Scientist: The target is a ricin B lectin domain-containing protein from Streptomyces, possibly just one domain of it: MLATTAIADASPTSERSAGWQPQPGQTYQFSSRWSGRCLDVAGTGEFSNIRQWDCLRSSEQRWTFESAGGGYYYVHPVFDAGKCLDVDTRAQSGDYGGNVHLYHCWQGQNQMWRLDDIGDGWFSVIAHHNYKALDVDTRNGNINNANVHNWTYWGGNNQMWRISPA

The starting design is an 82-residue minibinder: QISKEHFSEEELRETQRKIKKGFHKIARIMLEDGELTEEGFAVLVETYREAIAEVKDEDAKKRLQETLEEAIREFLEELAAE

Predicted complex (target, then binder):
Amino acid sequence: MLATTAIADASPTSERSAGWQPQPGQTYQFSSRWSGRCLDVAGTGEFSNIRQWDCLRSSEQRWTFESAGGGYYYVHPVFDAGKCLDVDTRAQSGDYGGNVHLYHCWQGQNQMWRLDDIGDGWFSVIAHHNYKALDVDTRNGNINNANVHNWTYWGGNNQMWRISPA
Amino acid sequence: QISKEHFSEEELRETQRKIKKGFHKIARIMLEDGELTEEGFAVLVETYREAIAEVKDEDAKKRLQETLEEAIREFLEELAAE
């Protein structure tokens, strides 16, 4: 009753957060609040895995943003603007939204990411298709090569990223 | 990860804050996108209920379930007042 009324009356607002936005043409690194390590792609081709790794300012850790509309962005590795940060949607269950990898850009919502300001220079990075977060898998500890995947947003440090010029 | 065998009181309070903050934030993002329909909201709620159901500490699970219900109620009240 309350839920039905409130939801039925709700409408989207035209306003988006007025905070920081990435600049076209600028390259960025993502550093994890949990580990201090950087978003890193283990290769350059289709299906190359995304992981955390010591911050090296390598091309595998440098990314550009392209507006996808609605406050969402495609995230490209600097070495190939035809590739996108992409959620593999084939295996989803509960908290788990799928693995994150490099894939050719095709404008799918699973390649569209929102940078949500959570204060003090930290962002959550939310996939459009399922509203789950870019998440460092902590199950094997804070190590190089720890996987990065798509997970229900709980606001843990492993889902918080600093995005800075690189 | 939320799936602990045992929560200290401090860990539980922090997890409760994370649930409320996380649920509200995602619901607002969905609202901004025009995706917070009755169906979209039900899916969001079920996502969080399923995640909490995986918690192994039974006392923590019950308290986290209560926290989620509070977060849902608070969000709907805020929305109705707007």
């Amino acid at each position: 009753m309350l839920a039905t009324t409130a939801i039925a009356d709700a409408s989207p607002t035209s306003e988006r957060s007025a905070g920081w936005q990435p600049q076209p043409g600028q390259t960025y690194q993502f550093s994890s609040r949990w580990s201090g390590r950087c978003l890193d792609v283990a290769g350059t081709g289709e299906f190359s895995n995304i992981r955390q790794w010591d911050c090296l300012r390598s091309s595998e850790q440098r990314w550009t943003f392209e507006s996808a509309g609605g406050g969402y962005y495609y995230v490209h590795p600097v070495f190939d603007a035809g590739k996108c940060l992409d959620v593999d949607t084939r295996a989803q269950s509960g908290d788990y939204g799928g693995n994150v990898h490099l894939y050719h850009c095709w404008q799918g919502q699973n390649q569209m990411w929102r940078l949500d300001d959570i204060g003090d220079g930290w962002f959550s990075v939310i996939a459009h298709h399922n509203y789950k977060a870019l998440d460092v898998d902590t199950r094997n500890g804070n190590i190089n090569n720890a996987n990065v995947h798509n997970w229900t947003y709980w606001g843990g440090n492993n889902q918080m990223w600093r995005i800075s010029p690189a | 990860q939320i799936s602990k065998e045992h929560f200290s009181e401090e860990e539980l309070r922090e997890t409760q804050r994370k649930i409320k903050k996380g649920f509200h934030k995602i619901a607002r993002i969905m609202l901004e996108d025009g995706e917070l329909t009755e169906e979209g909201f039900a899916v969001l709620v079920e996502t969080y209920r399923e995640a909490i159901a995986e918690v192994k500490d039974e006392d923590a699970k019950k308290r986290l379930q209560e926290t989620l219900e509070e977060a849902i109620r608070e969000f709907l009240e805020e929305l109705a007042a707007e």

Where does it sit?

Colleague: Helix 1 of the binder runs along the target's W154, Y153 and Y131, toward Y72 and R114. Helix 2 lies by target T152 and D95, and helices 2 and 3 touch the target's N-terminal stretch around I7. Every structure and outcome here is computed, with nothing measured in a lab.

Scientist: Binder L31, in helix 1, grazes target residues A10 to T13. Is the predicted effect of L31R on affinity positive, negative or null?

Colleague: Null, so the start remains the best design so far. The arginine hydrogen-bonds to the backbone of target S11, apparently too peripheral a contact to matter.

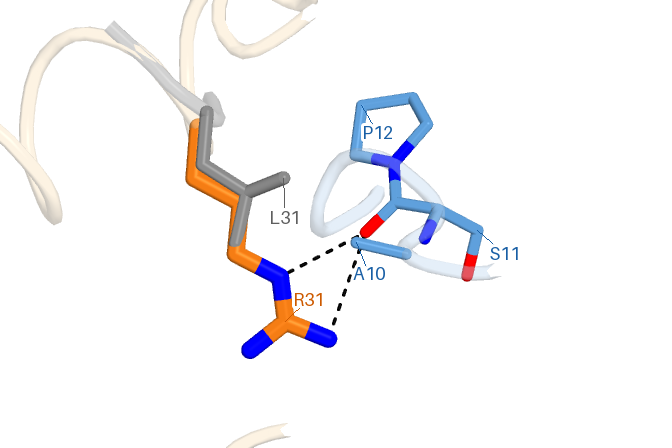
L31R near target A10, S11 and P12, with the old side chain gray, the new one orange and target residues blue. Each close-up shows one of several predicted models, with close polar atoms joined by dashes; a bond that most other predictions lack is treated as absent in the text.

Scientist: In helix 1, K25 forms a salt bridge with target D116 and lies against Y153. M30 and the loop residue E35 touch target Y131. How does modelled binding shift with K25Y/M30E/E35D?

Colleague: Sharply downward. The tyrosine reaches target I118 and S124, the glutamate hydrogen-bonds to Y72, and the aspartate leaves Y131. Binder I29 also loses Y131, and E32 its salt bridge to R114. Disruption around Y131 may be responsible, but no swap can be singled out.

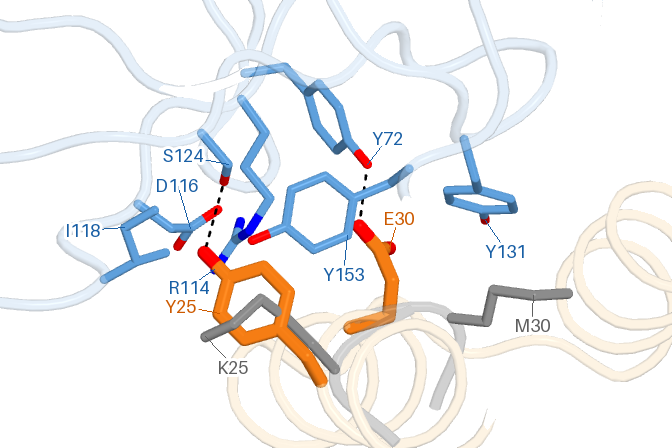
K25Y and M30E among target Y72, D116, I118, S124, Y131 and Y153.

Scientist: K18, also in helix 1, rests on target W154, and K25 has its D116 and Y153 contacts. Is K18R/K25M bad news for predicted binding?

Colleague: No, it's good news, and this becomes the best design so far. The arginine hydrogen-bonds to the backbone of target G155, while the methionine lies against I126 and Y153. Either could help, and the D116 salt bridge looks dispensable.

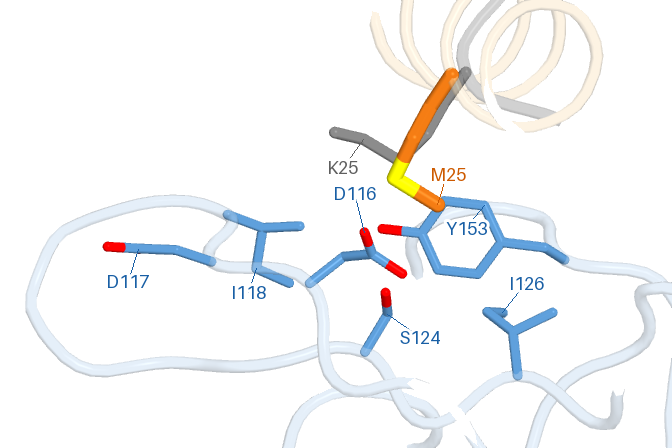
K25M beside target D116, I126 and Y153.

Scientist: Toward the end of helix 1, E32 pairs with target R114, and D33 hydrogen-bonds to Y72 and Y131. A80, in helix 3, brushes target A6. Does E32K/D33K/A80I show enhanced predicted affinity?

Colleague: No, diminished. The binder shifts, and the salt bridge and those hydrogen bonds vanish. Of the new residues, only K33 keeps steady contact, against target R114. Putting lysines beside an arginine is a plausible cause.

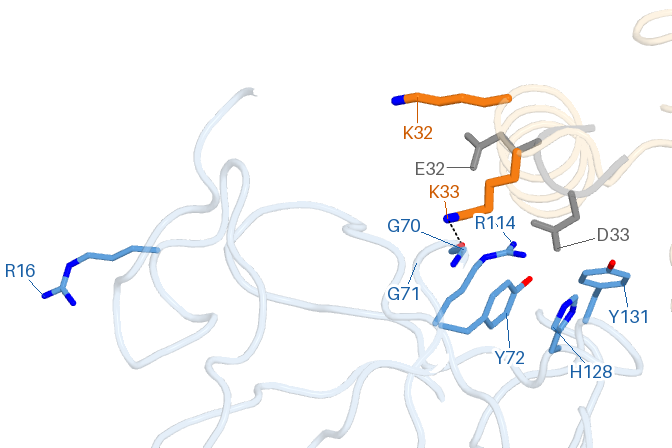
E32K and D33K near target Y72, R114 and Y131.

Scientist: Binder R18 holds target G155, E32 pairs with R114, and L36, in the loop after helix 1, touches I7. What is the expected effect of R18A/E32S/L36E?

Colleague: Strongly negative. The pose moves, the alanine loses target G155, the serine offers R114 only a hydrogen bond, and the glutamate finds no steady partner. Weakening both ends of helix 1 together could explain it.

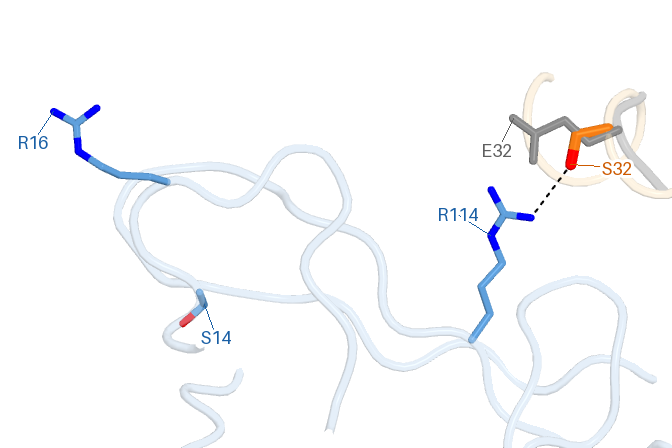
E32S near target S14, R16 and R114.

Scientist: G22, midway along helix 1, scarcely reaches target Y153. Which way does predicted binding move with G22A, if at all?

Colleague: Upward, and the swap is kept. The new methyl group nestles against target Y153 and W154, and binder R18 gains a hydrogen bond to N157. Alanine probably fills a small gap by the rings, and it also favors a helix more than glycine does.

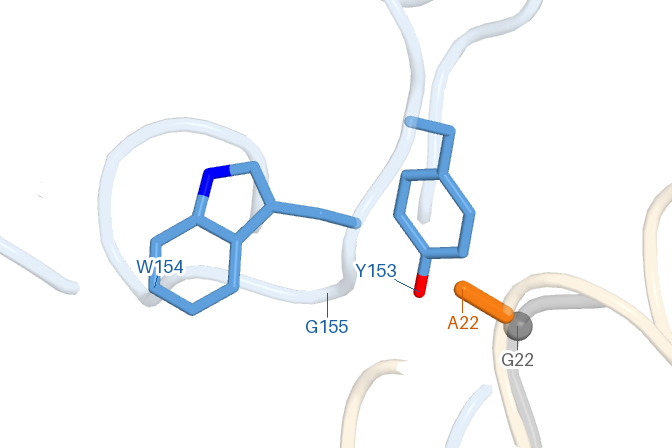
G22A beside target Y153, W154 and G155.

Scientist: Q1, at the binder's tip, touches target W154, and E32 pairs with R114. Does Q1L/E32D hurt modelled binding?

Colleague: It neither hurts nor helps, so it isn't kept. Leucine still touches target W154 and aspartate still pairs with R114, suggesting that either acid can serve.

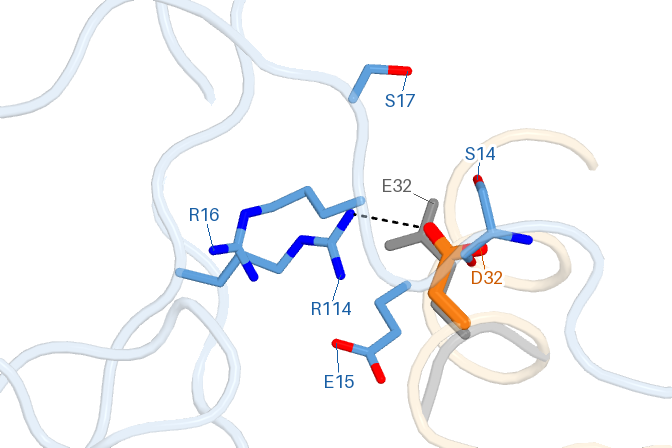
E32D near target R16 and R114.

Scientist: Binder L31 skims target A10 to T13, and T47, in helix 2, skims D95 and T152. Is L31K/T47E predicted to bind more tightly than the best design so far?

Colleague: No, comparably, and it's set aside. The lysine has no steady partner. The glutamate gains a salt bridge to target K132 and a hydrogen bond to T152, while binder L36, E38 and F41 lose target I7. These changes may cancel, or may each matter little.

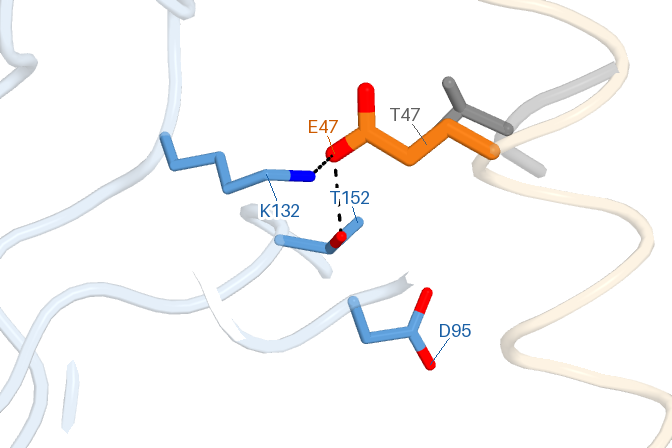
T47E among target D95, K132 and T152.

Scientist: Binder D33 hydrogen-bonds to target Y72 and Y131, E35 leans on Y131, and F41, in helix 2, touches I7. What does D33N/E35N/F41Y do to computed affinity?

Colleague: The effect is negative. N33 keeps the hydrogen bonds but packs only against target Y72, N35 hydrogen-bonds to Y131, and Y41 still touches I7. So little changes that I suspect the lost negative charge, since neutral amides generally accept hydrogen bonds less strongly than carboxylates.

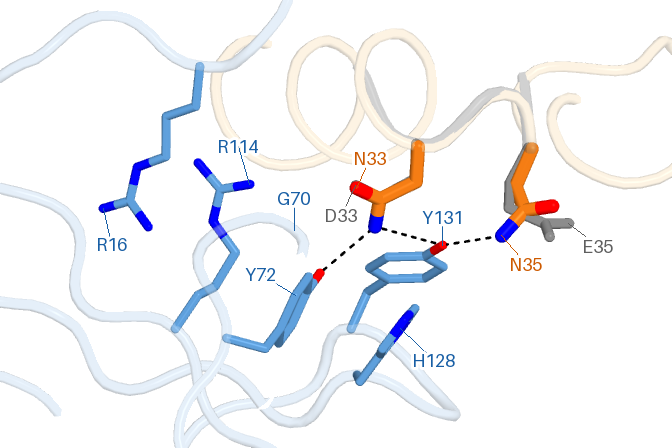
D33N and E35N near target Y72, R114 and Y131.

Scientist: Take that loop residue on target Y131 alone. How does predicted binding shift with E35A?

Colleague: It doesn't, and E35 stays. Alanine still touches target Y131, so this position seems not to need a charge. That points toward D33N in the previous variant, without isolating it.

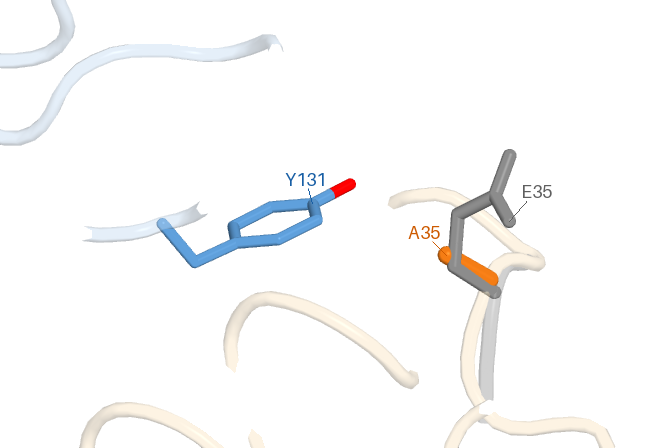
E35A beside target Y131.

Scientist: I29, in helix 1, lies against target R114 and Y131. Is I29R bad news in the predictions?

Colleague: Yes, it's bad news. The arginine forms a salt bridge with target D116 but sits close to the positive R114. The binder shifts, and its M25 loses target I126 and Y153. Repulsion and lost hydrophobic packing probably outweigh the new pairing.

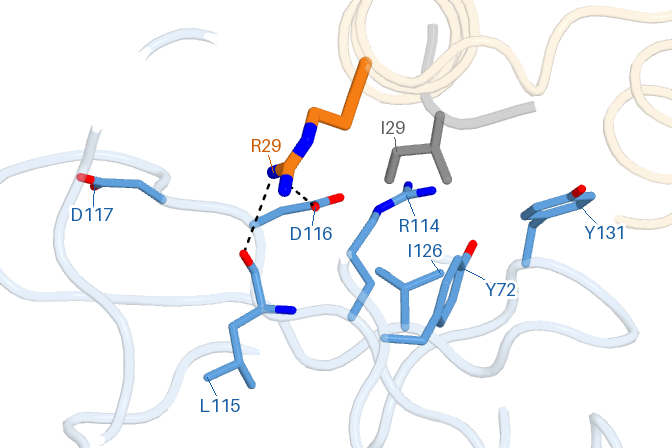
I29R among target R114, D116 and Y131.

Scientist: The binder's I72, in helix 3, has no steady target contact. Does I72V enhance expected affinity?

Colleague: No, it's comparable, and isn't adopted. Valine makes no steady contact either, and trimming a methyl group away from the interface seems harmless.

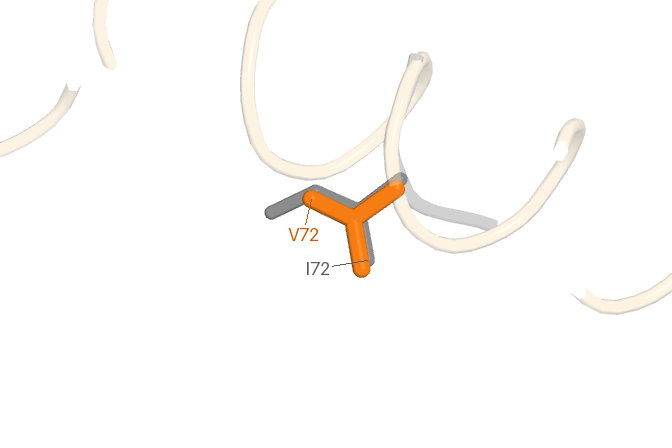
I72V, with no target residue close enough to be drawn.

Scientist: K4, in the binder's opening loop, and E46, in helix 2, lack steady target contacts, while T47 grazes target D95 and T152. Is the predicted effect of K4A/E46Q/T47S positive, negative or null?

Colleague: Positive, making this the best design so far. The swapped residues still make little or no contact, but binder T15 now meets target W154 and E50 meets G94. A subtle reseating is possible, though the contacts don't reveal which swap helps.

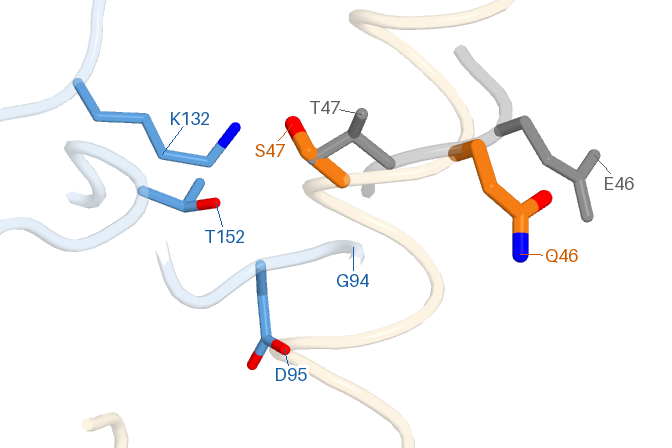
T47S and E46Q near target G94, D95, K132 and T152.

Scientist: Binder L31 now has no steady partner, and D33 still bonds to target Y72 and Y131. How does modelled binding respond to L31M/D33E?

Colleague: It holds level, so neither swap is kept. Methionine stays unengaged. Glutamate preserves the tyrosine contacts and pairs with target R114 as binder E32 lets go, which looks like an even trade.

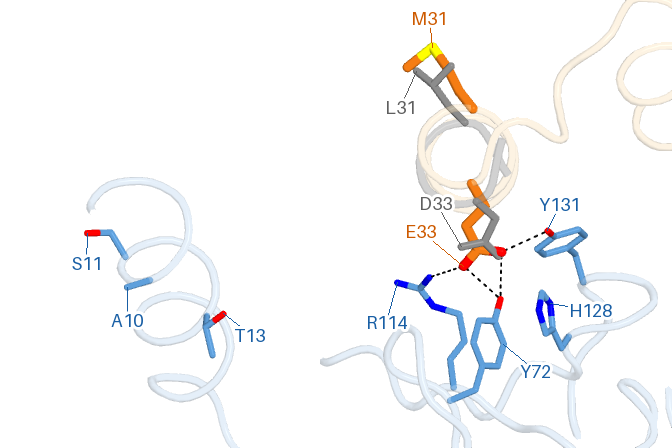
D33E and L31M, with target A10, S11, Y72, R114 and Y131.

Scientist: Is D33V, at that same position by the target's tyrosines, harmful to predicted binding?

Colleague: Yes, very. Valine cannot hydrogen-bond through its side chain and makes no steady contact. Farther along the helix, binder R18 loses target G155 and T15 loses W154. This lone swap suggests that the acid anchors the whole helix.

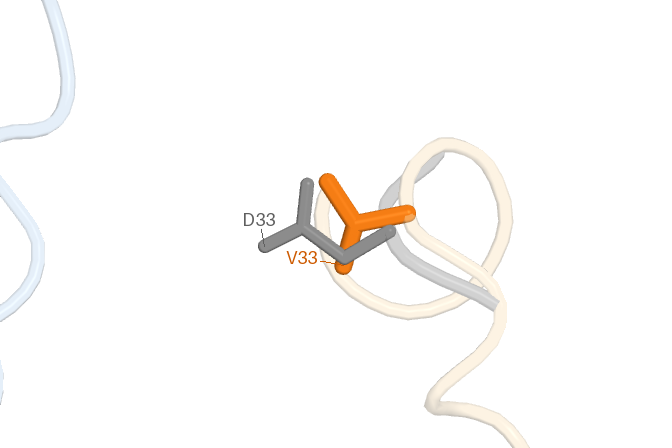
D33V, with the old binder laid onto the new pose and no target residue close enough to be drawn.

Scientist: Binder Q1 brushes the target around W154, and M25 rests on Y153. Y48, in helix 2, lies against target T152 and Y153 and hydrogen-bonds to the latter's backbone. Does Q1E/M25F/Y48E enhance computed affinity?

Colleague: No, it's greatly diminished. E1 makes only glancing contact, F25 spreads onto target D116, I118 and S124, and E48 touches W154 but gives up the tyrosine's contacts. Binder R18 loses target G155 too. Losing Y48 could be costly, as could a bulky ring at 25, which the K25Y variant also had.

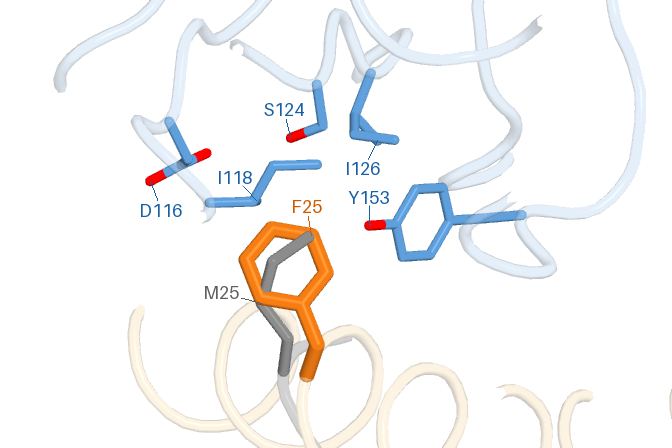
M25F among target D116, I118, S124 and Y153.

Scientist: Binder M30 touches target Y131, and S47 skims G94, D95, K132 and T152. What is the predicted effect of M30E/S47K?

Colleague: Negative. The glutamate still touches target Y131, the lysine lies against K132 and T152, and binder T15 and E50 lose W154 and G94. Lysine beside lysine may be unfavorable, as may a charge against the Y131 ring. Both variants containing M30E fare poorly, though neither isolates it.

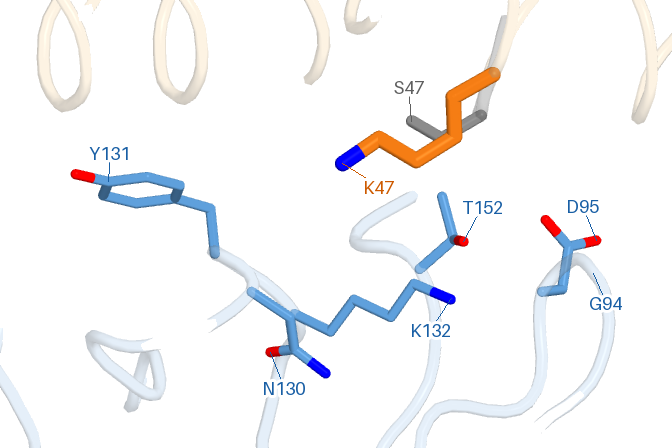
S47K near target D95, K132 and T152.

Scientist: Which design is best overall?

Colleague: The one carrying K4A/K18R/G22A/K25M/E46Q/T47S. It has a confidently modelled interface and is predicted to bind far better than the start: QISAEHFSEEELRETQRRIKKAFHMIARIMLEDGELTEEGFAVLVQSYREAIAEVKDEDAKKRLQETLEEAIREFLEELAAE

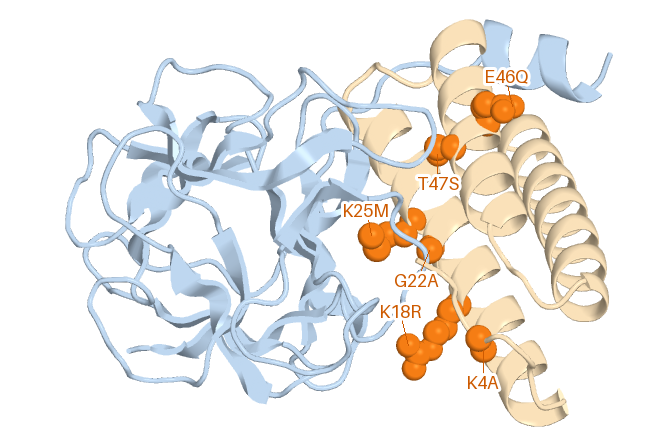
The final complex, with the target pale blue, the binder pale orange and side chains that differ from the start as orange spheres.

Scientist: So what does this target want from a binder?

Colleague: The predictions favor a helix with a hydrophobic face and polar anchors at its ends. Single swaps give the clearest evidence: alanine over glycine at binder position 22, against target Y153 and W154; isoleucine over arginine at 29, by R114 and Y131; and an acid at 33, bonding to Y72 and Y131.

Combined swaps more tentatively favor arginine at binder position 18 for the target's G155 backbone, methionine at 25 and 30, an acid at 32 for R114, a small residue at 47, and tyrosine at 48 for T152 and Y153. Binder I2, I19 and I26 add hydrophobic packing but are never varied, while positions 31, 35 and 72 look tolerant.

The predictions argue against positive charge near target R114, against losing the acid at binder position 33, and possibly against rings at 25, glutamate at 30 or lysine at 47. A new salt bridge alone is no assurance of better predicted binding.